Scientist: The starting design is a nanobody against a DUF3343 domain-containing protein from a Planctomycetota bacterium.

Target: MVRGVVLFHTIHDLFRLEAELKRLGIATKAIPTPRELSSDCGSALAFDPAHLNAVRKAVEALKLETEGIAQIDH

Nanobody: QVQLQESGGGLVQPGGSLRLSCAASGDIFSRLDVGWYRQAPGHQRELVAVKFVNGNTLYTESVKGRFTISRDNARKMVYLQMNSLKPEDTAVYYCNAYIQPAYRRPGEEYDYWGQGTQVTVSS

Predicted structure:
Amino acid sequence: MVRGVVLFHTIHDLFRLEAELKRLGIATKAIPTPRELSSDCGSALAFDPAHLNAVRKAVEALKLETEGIAQIDH
Amino acid sequence: QVQLQESGGGLVQPGGSLRLSCAASGDIFSRLDVGWYRQAPGHQRELVAVKFVNGNTLYTESVKGRFTISRDNARKMVYLQMNSLKPEDTAVYYCNAYIQPAYRRPGEEYDYWGQGTQVTVSS
């Protein structure tokens, strides 16, 4: 199953994005940062790639500085 | 500002291949996340693939392994190679360019769309 993940500098930013996406009705899951990726934060936020635009808008609205988005296949 | 022009759509049999192209104008190509979206009649526009400024890619499940997004920075071109096409891939395909907040200049548009090119997969 293909998932997008948002990578974060801090766990606080992950929680902020997770809460906003939940408010918008978009399912996400906090997971340990996959081994093939690295981030300052040990957790990443997984999402369905179909929601990429909504994720981008939420990052913008919250003015988050993320470490970017990557793909995983779980 | 950027203008996007798609080409390469058409009619193809199931199992066939097509390569879509998108020409981007302007001097800002190096700051763009580039991508492809599609919309079938009666459906919402959906992501197909994106290639981020940093080189990472993201595909939807339905196209992973069959479609490949690429970019040519020197020619300011974005491509979508579509292999093993299925009737459910029938849609209008749109080129998209997006400027992440960190790269934006004041007052600059950051979300650009092409006009679309029709892909029809039918016997």
């Amino acid at each position: 199953m293909v998932r997008g993940v948002v990578l974060f500098h801090t766990i606080h930013d992950l929680f902020r994005l997770e809460a906003e996406l939940k408010r918008l009705g978009i399912a996400t899951k906090a997971i340990p940062t996959p081994r093939e990726l690295s981030s300052d934060c040990g957790s990443a936020l997984a999402f369905d790639p179909a929601h990429l635009n909504a994720v981008r808008k939420a990052v913008e609205a919250l003015k988050l500085e993320t470490e970017g988005i990557a793909q995983i296949d779980h | 500002q950027v203008q996007l022009q798609e080409s390469g759509g058409g009619l193809v049999q199931p199992g066939g291949s097509l390569r879509l192209s998108c020409a981007a104008s302007g001097d800002i190509f190096s700051r763009l996340d580039v991508g492809w979206y599609r919309q079938a009649p009666g459906h919402q526009r959906e992501l197909v693939a994106v290639k981020f400024v940093n080189g990472n890619t993201l595909y939807t499940e339905s196209v992973k392994g069959r479609f490949t997004i690429s970019r040519d920075n020197a020619r300011k071109m974005v491509y979508l190679q579509m292999n093993s096409l299925k009737p459910e891939d029938t849609a209008v395909y749109y080129c998209n360019a997006y400027i992440q907040p960190a790269y934006r200049r004041p007052g600059e548009e950051y979300d650009y769309w092409g006009q679309g090119t029709q892909v029809t997969v039918s016997s």

Numbering sequentially along each chain, how does it sit?

Colleague: Its CDR2 lies against target strand residues I69 and Q71, while its framework reaches target V2, P49, L52, N53 and D73. CDR1 and CDR3 meet the target's helical R56 and E60. All structures and outcomes here are computational predictions, assessed at the interface rather than measured.

Scientist: The first step is F52V in CDR2, where the phenylalanine rests against target I69. What happens?

Colleague: The modelled interaction gets much weaker, and no reliable pose emerges. Valine is also hydrophobic, but probably too short to fill the ring's place.

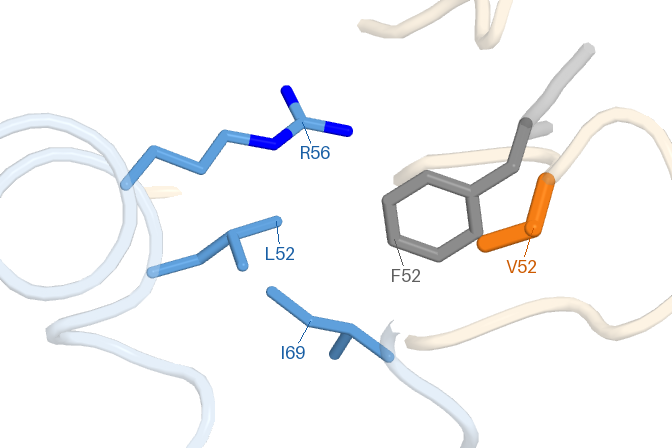
F52V near target L52, R56 and I69, with the old side chain gray, the new one orange and target residues blue. Only one of the repeated predictions is pictured each time, with dashes for its possible hydrogen bonds; the text counts only contacts that most of the models share.

Scientist: What about Y59L? That CDR2 tyrosine hydrogen-bonds through its backbone to target Q71.

Colleague: The score is essentially unchanged, so the starting design remains the running best. Leucine makes the same backbone bond, which suggests the ring is dispensable.

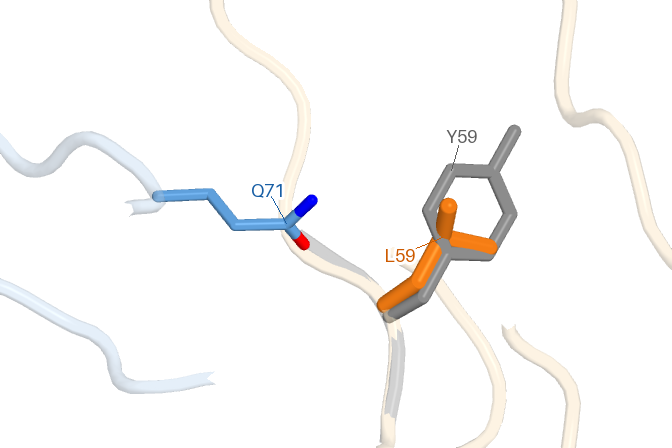
Y59L beside target Q71.

Scientist: Next door, binder L58 nestles among target F47, P49, L52 and Q71. How does L58S fare?

Colleague: It is far inferior by the score. Serine hydrogen-bonds to target Q71, but the pose shifts, and binder Y37 and N56 lose their hydrogen bonds. New contacts elsewhere apparently cannot replace leucine's filling of a largely nonpolar patch.

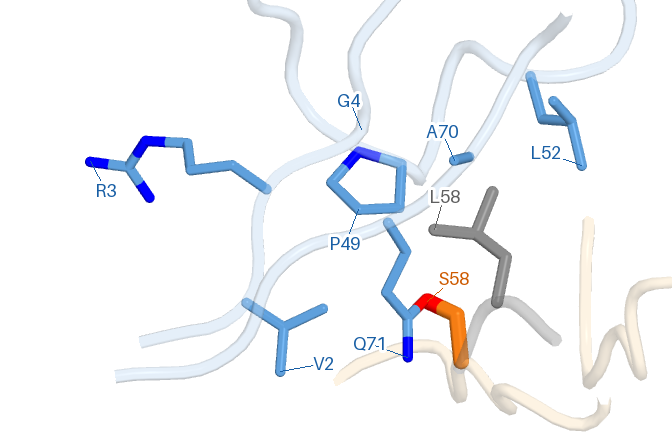
L58S with target V2, P49, L52 and Q71 among the residues shown.

Scientist: Now N56A with Y59L. In CDR2, N56 hydrogen-bonds to the backbone of target I69, and Y59 has its backbone bond to target Q71.

Colleague: The modelled interaction weakens sharply, with no dependable pose. Since Y59L alone is neutral, suspicion falls on losing the asparagine.

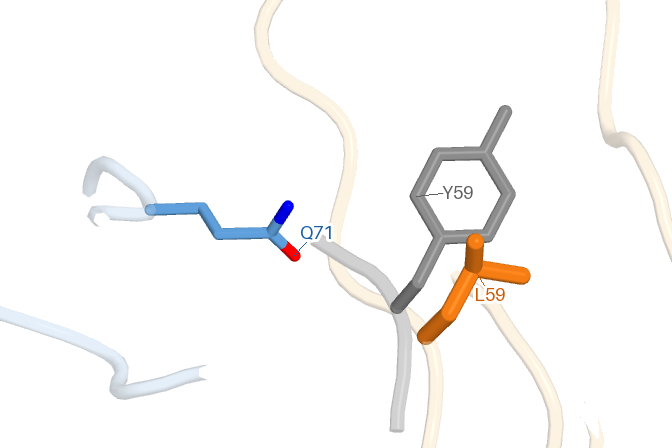
Y59L, one of the paired mutations, beside target Q71.

Scientist: In CDR3, Y98 lies against target R56 and E60 and hydrogen-bonds to the latter. What does Y98T do?

Colleague: That design is inferior by the score. Threonine only grazes target R56, although binder P101 and Y110 pick up contacts on the helix. It keeps a hydroxyl but probably lacks tyrosine's reach and broad face.

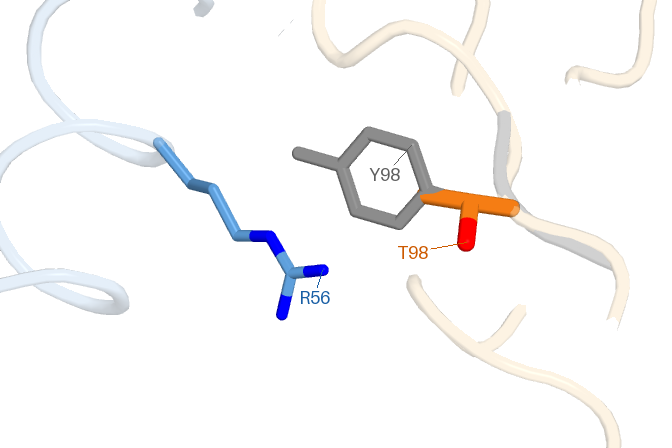
Y98T near target R56, with the old binder overlaid on the new pose.

Scientist: And N56P, replacing the asparagine that bonds to the backbone of target I69?

Colleague: The modelled interaction is much weaker, and the pose becomes uncertain. Proline has no hydrogen-bonding side chain and restricts the loop's backbone, and either could matter.

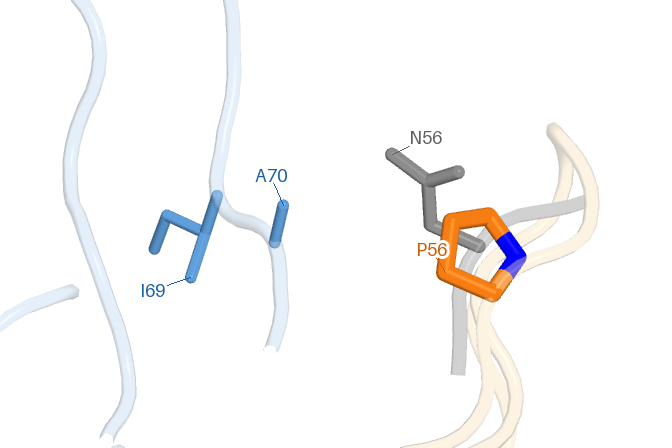
N56P near target I69 and A70.

Scientist: L58D puts a charge where leucine contacts target F47, P49, L52 and Q71. What follows?

Colleague: A large weakening of the modelled interaction. Aspartate touches target V2 and P49 in a shifted pose, and binder Y37 and N56 again lose their hydrogen bonds. Like serine, it seems too small and polar for this patch.

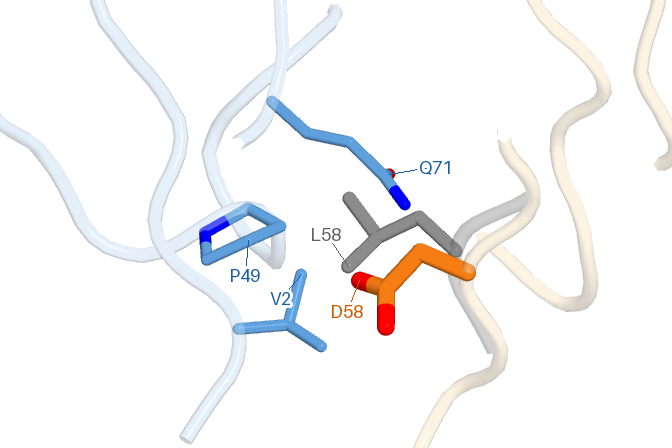
L58D near target V2, P49 and Q71, with the old binder overlaid on the new pose.

Scientist: How about Y98Q, replacing the tyrosine that spans target R56 and E60?

Colleague: By the score it is far inferior, and no convincing pose forms. Glutamine can hydrogen-bond, so this and threonine together suggest that polarity cannot substitute for the aromatic ring.

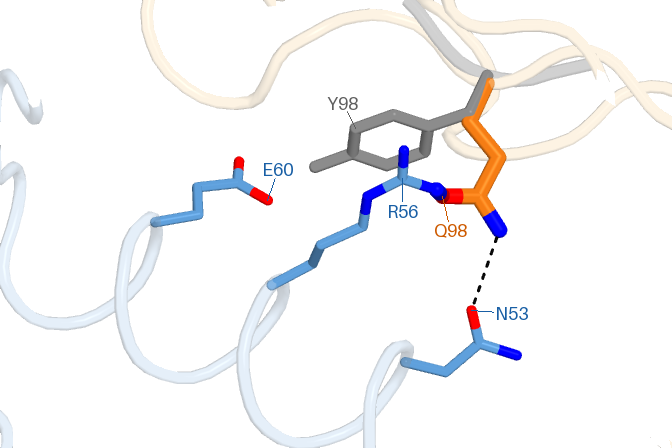
Y98Q near target N53, R56 and E60.

Scientist: N56T exchanges the amide bonded to target I69's backbone for a hydroxyl. How does that go?

Colleague: The modelled interaction gets much weaker. Threonine merely brushes target I69 and A70, without the hydrogen bond. The bond probably depends on asparagine's particular length and geometry.

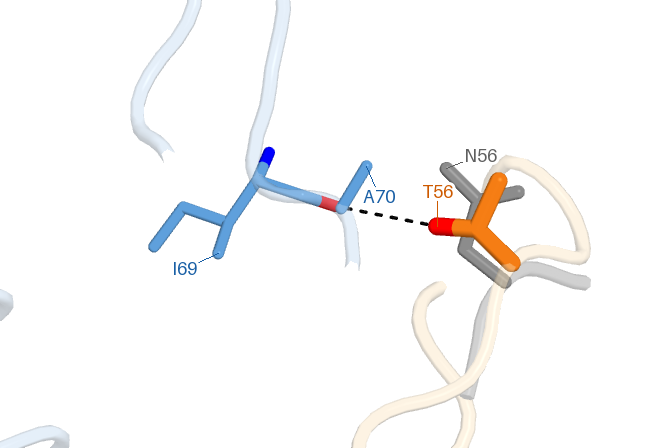
N56T beside target I69 and A70.

Scientist: Next come V50I and F52W together in CDR2. The valine touches target L52, and the phenylalanine target I69.

Colleague: They come out about level with the running best and are not kept. Isoleucine still meets target L52, while tryptophan spreads over target L52, I69, A70 and Q71, hydrogen-bonding to the last. But the pose shifts, costing binder L47 its packing and Y37 its hydrogen bond. Gains and losses may cancel.

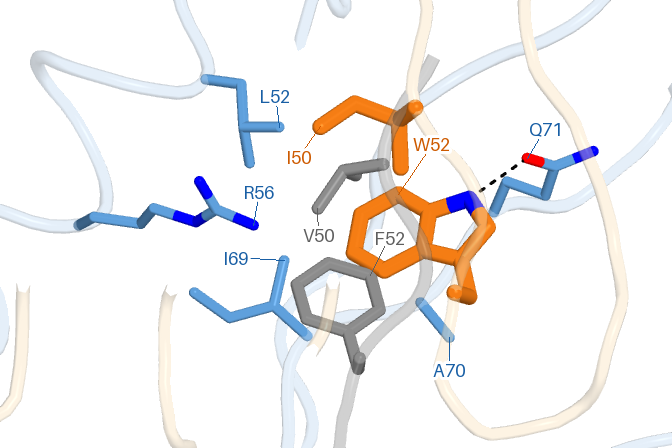
V50I and F52W with target L52, R56, I69, A70 and Q71.

Scientist: What about N56A alone, at the residue bonded to the backbone of target I69?

Colleague: It is far inferior by the score. Alanine scarcely reaches target A70 and Q71 and cannot make that bond. This mutation is enough to account for the earlier result with Y59L.

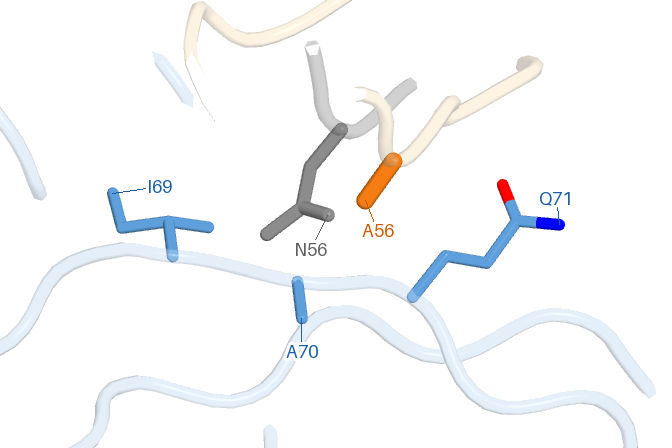
N56A near target I69, A70 and Q71.

Scientist: Now T57E with E108D. In CDR2, T57 only grazes target Q71, and in CDR3, E108 has no lasting target contact.

Colleague: The modelled interaction gets stronger, making this the running best. Neither new residue gains a contact, though binder Y110 now leans on target E60. The contacts don't clearly explain the gain, and neither mutation can be credited separately.

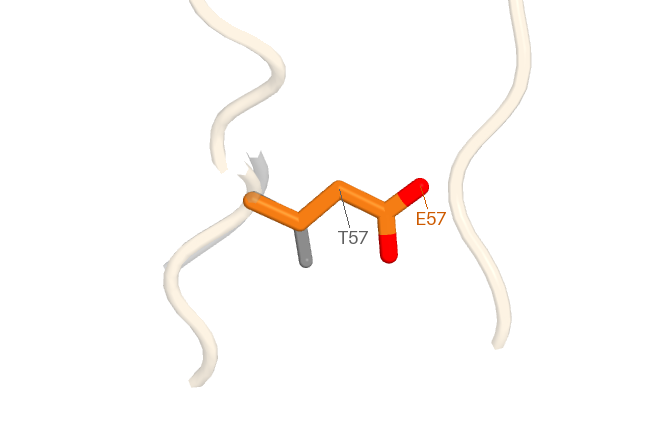
T57E, with no target residue close enough to be drawn.

Scientist: On that design, how do D33Q and Y59F fare? D33 in CDR1 forms a salt bridge with target R56, and Y59 has the backbone bond to target Q71.

Colleague: The pair is inferior by the score. Phenylalanine keeps the backbone bond, and binder Y110 gains a hydrogen bond to target N53's backbone, but glutamine hardly touches target R56. The lost charge pairing is the likelier cause, though it isn't isolated.

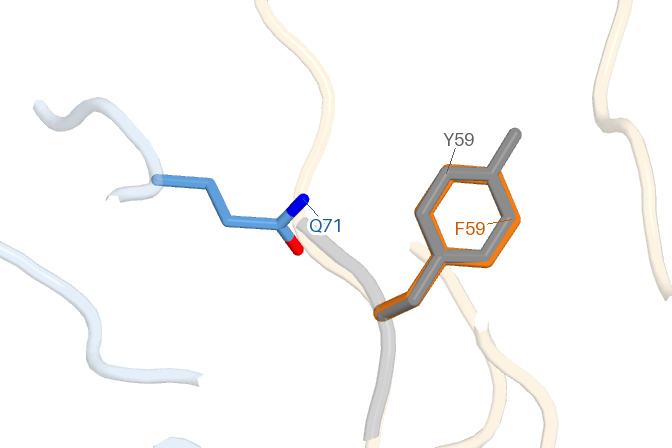
Y59F, one of the paired mutations, beside target Q71.

Scientist: Then V50Q with E57N, where the valine contacts target L52 and the glutamate just skims target Q71?

Colleague: The modelled interaction weakens. Glutamine still touches target L52 and adds a hydrogen bond to target R56, while asparagine remains peripheral. A polar group beside leucine may be costly, or the glutamate's charge may be missed.

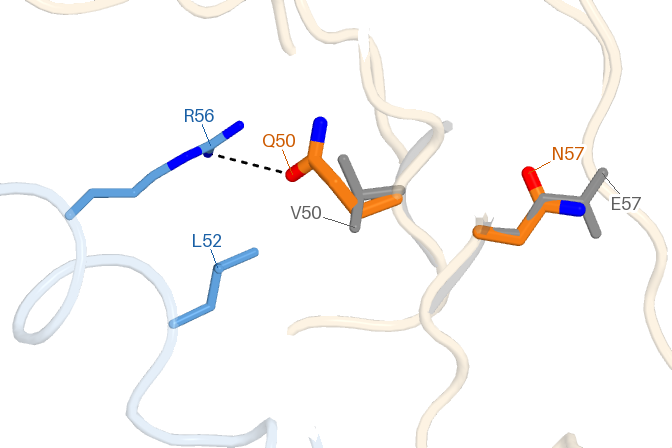
V50Q and E57N, with target L52 and R56.

Scientist: In the running best, Y110 of CDR3 leans on target E60. What does Y110S give?

Colleague: A design superior by the score, and the new running best. Serine trades that packing for a hydrogen bond to target K57. A small polar side chain may suit this charged surface better than a bulky ring.

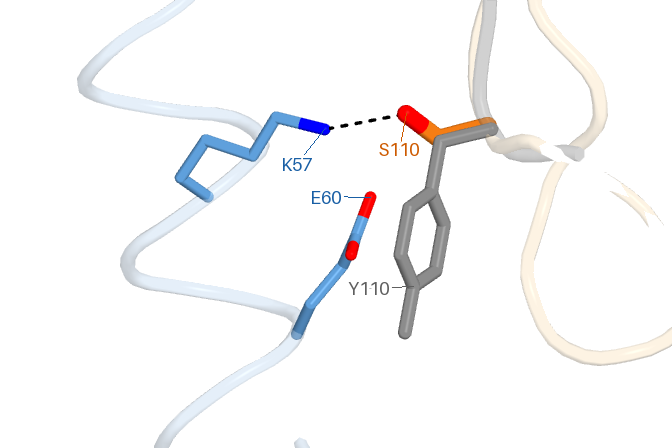
Y110S near target K57 and E60.

Scientist: What about E57P, given that the glutamate only brushes target Q71?

Colleague: The modelled interaction is much weaker. Proline gains a backbone hydrogen bond to target Q71, and binder E61 no longer sits near the like-charged target D73, but binder N56 loses its bond to target I69. Proline plausibly distorts the backbone that positions its neighbour.

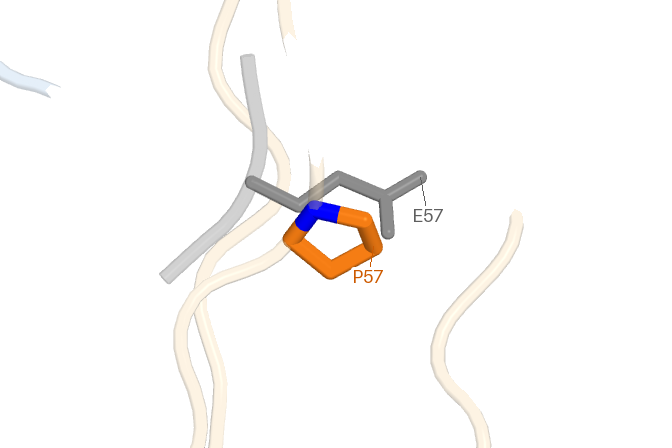
E57P, with no target residue near enough to show.

Scientist: Next, N54S with R104E. N54 in CDR2 lightly touches target E67, and R104 in CDR3 forms a salt bridge with target E60.

Colleague: The result is far inferior by the score. The binder adopts a different pose, and neither new residue holds a target contact. Reversing the charge opposite target E60 is the likely cause, though N54S may contribute.

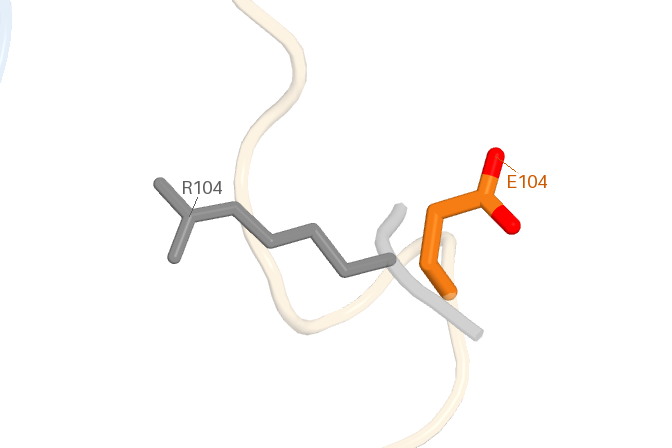
R104E, with the old binder overlaid on the new pose and no target residue close enough to be drawn.

Scientist: And Y59G, removing the side chain from the residue whose backbone bonds to target Q71?

Colleague: The modelled interaction strengthens, so this mutation is kept. Glycine preserves the bond, binder L58 regains contact with target F47, and binder F52 gives up one with target L52. Leucine at position 59 made no difference, so glycine's flexibility may be what lets the segment settle.

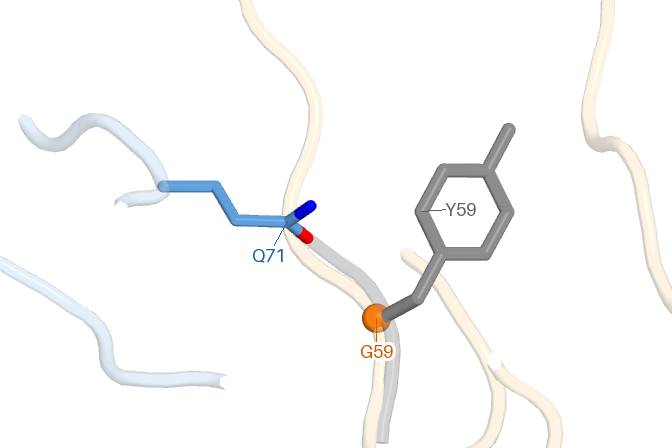
Y59G beside target Q71.

Scientist: Which design is best overall?

Colleague: The one carrying T57E, Y59G, E108D and Y110S. It is far superior to the start by the score, and its interface is predicted with confidence.

Final design: QVQLQESGGGLVQPGGSLRLSCAASGDIFSRLDVGWYRQAPGHQRELVAVKFVNGNELGTESVKGRFTISRDNARKMVYLQMNSLKPEDTAVYYCNAYIQPAYRRPGDESDYWGQGTQVTVSS

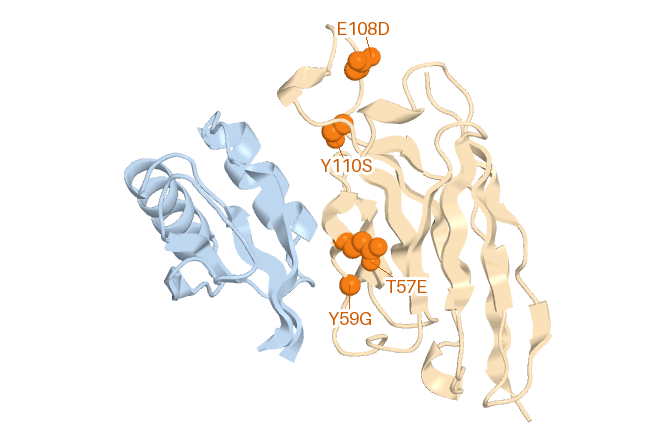
The final complex, with the target pale blue, the binder pale orange and side chains that differ from the start as orange spheres.

Scientist: So what does this target want from a binder?

Colleague: The predictions favor a hydrophobic centre: binder L58 against target F47, P49 and L52, supported by binder L47 and V50, with an aromatic residue at binder position 52 against target I69. Binder N56 should keep its hydrogen bond to the I69 backbone. Binder position 59 bonds to target Q71 through its backbone, and glycine does best among the residues tried there.

On the target's helix, they favor the aromatic binder Y98 across R56 and E60, and serine at binder position 110. Binder D33 and R104 supply opposite charges to target R56 and E60, though each was only changed alongside another mutation. The framework retains binder Y37 against target N53, and binder E61 and K64 near target V2 and D73.

The predictions argue against shrinking binder F52 or Y98, making position 58 small and polar, replacing N56, or putting proline at position 57. A new hydrogen bond is no guarantee of a stronger modelled interaction, especially when existing contacts are lost in exchange.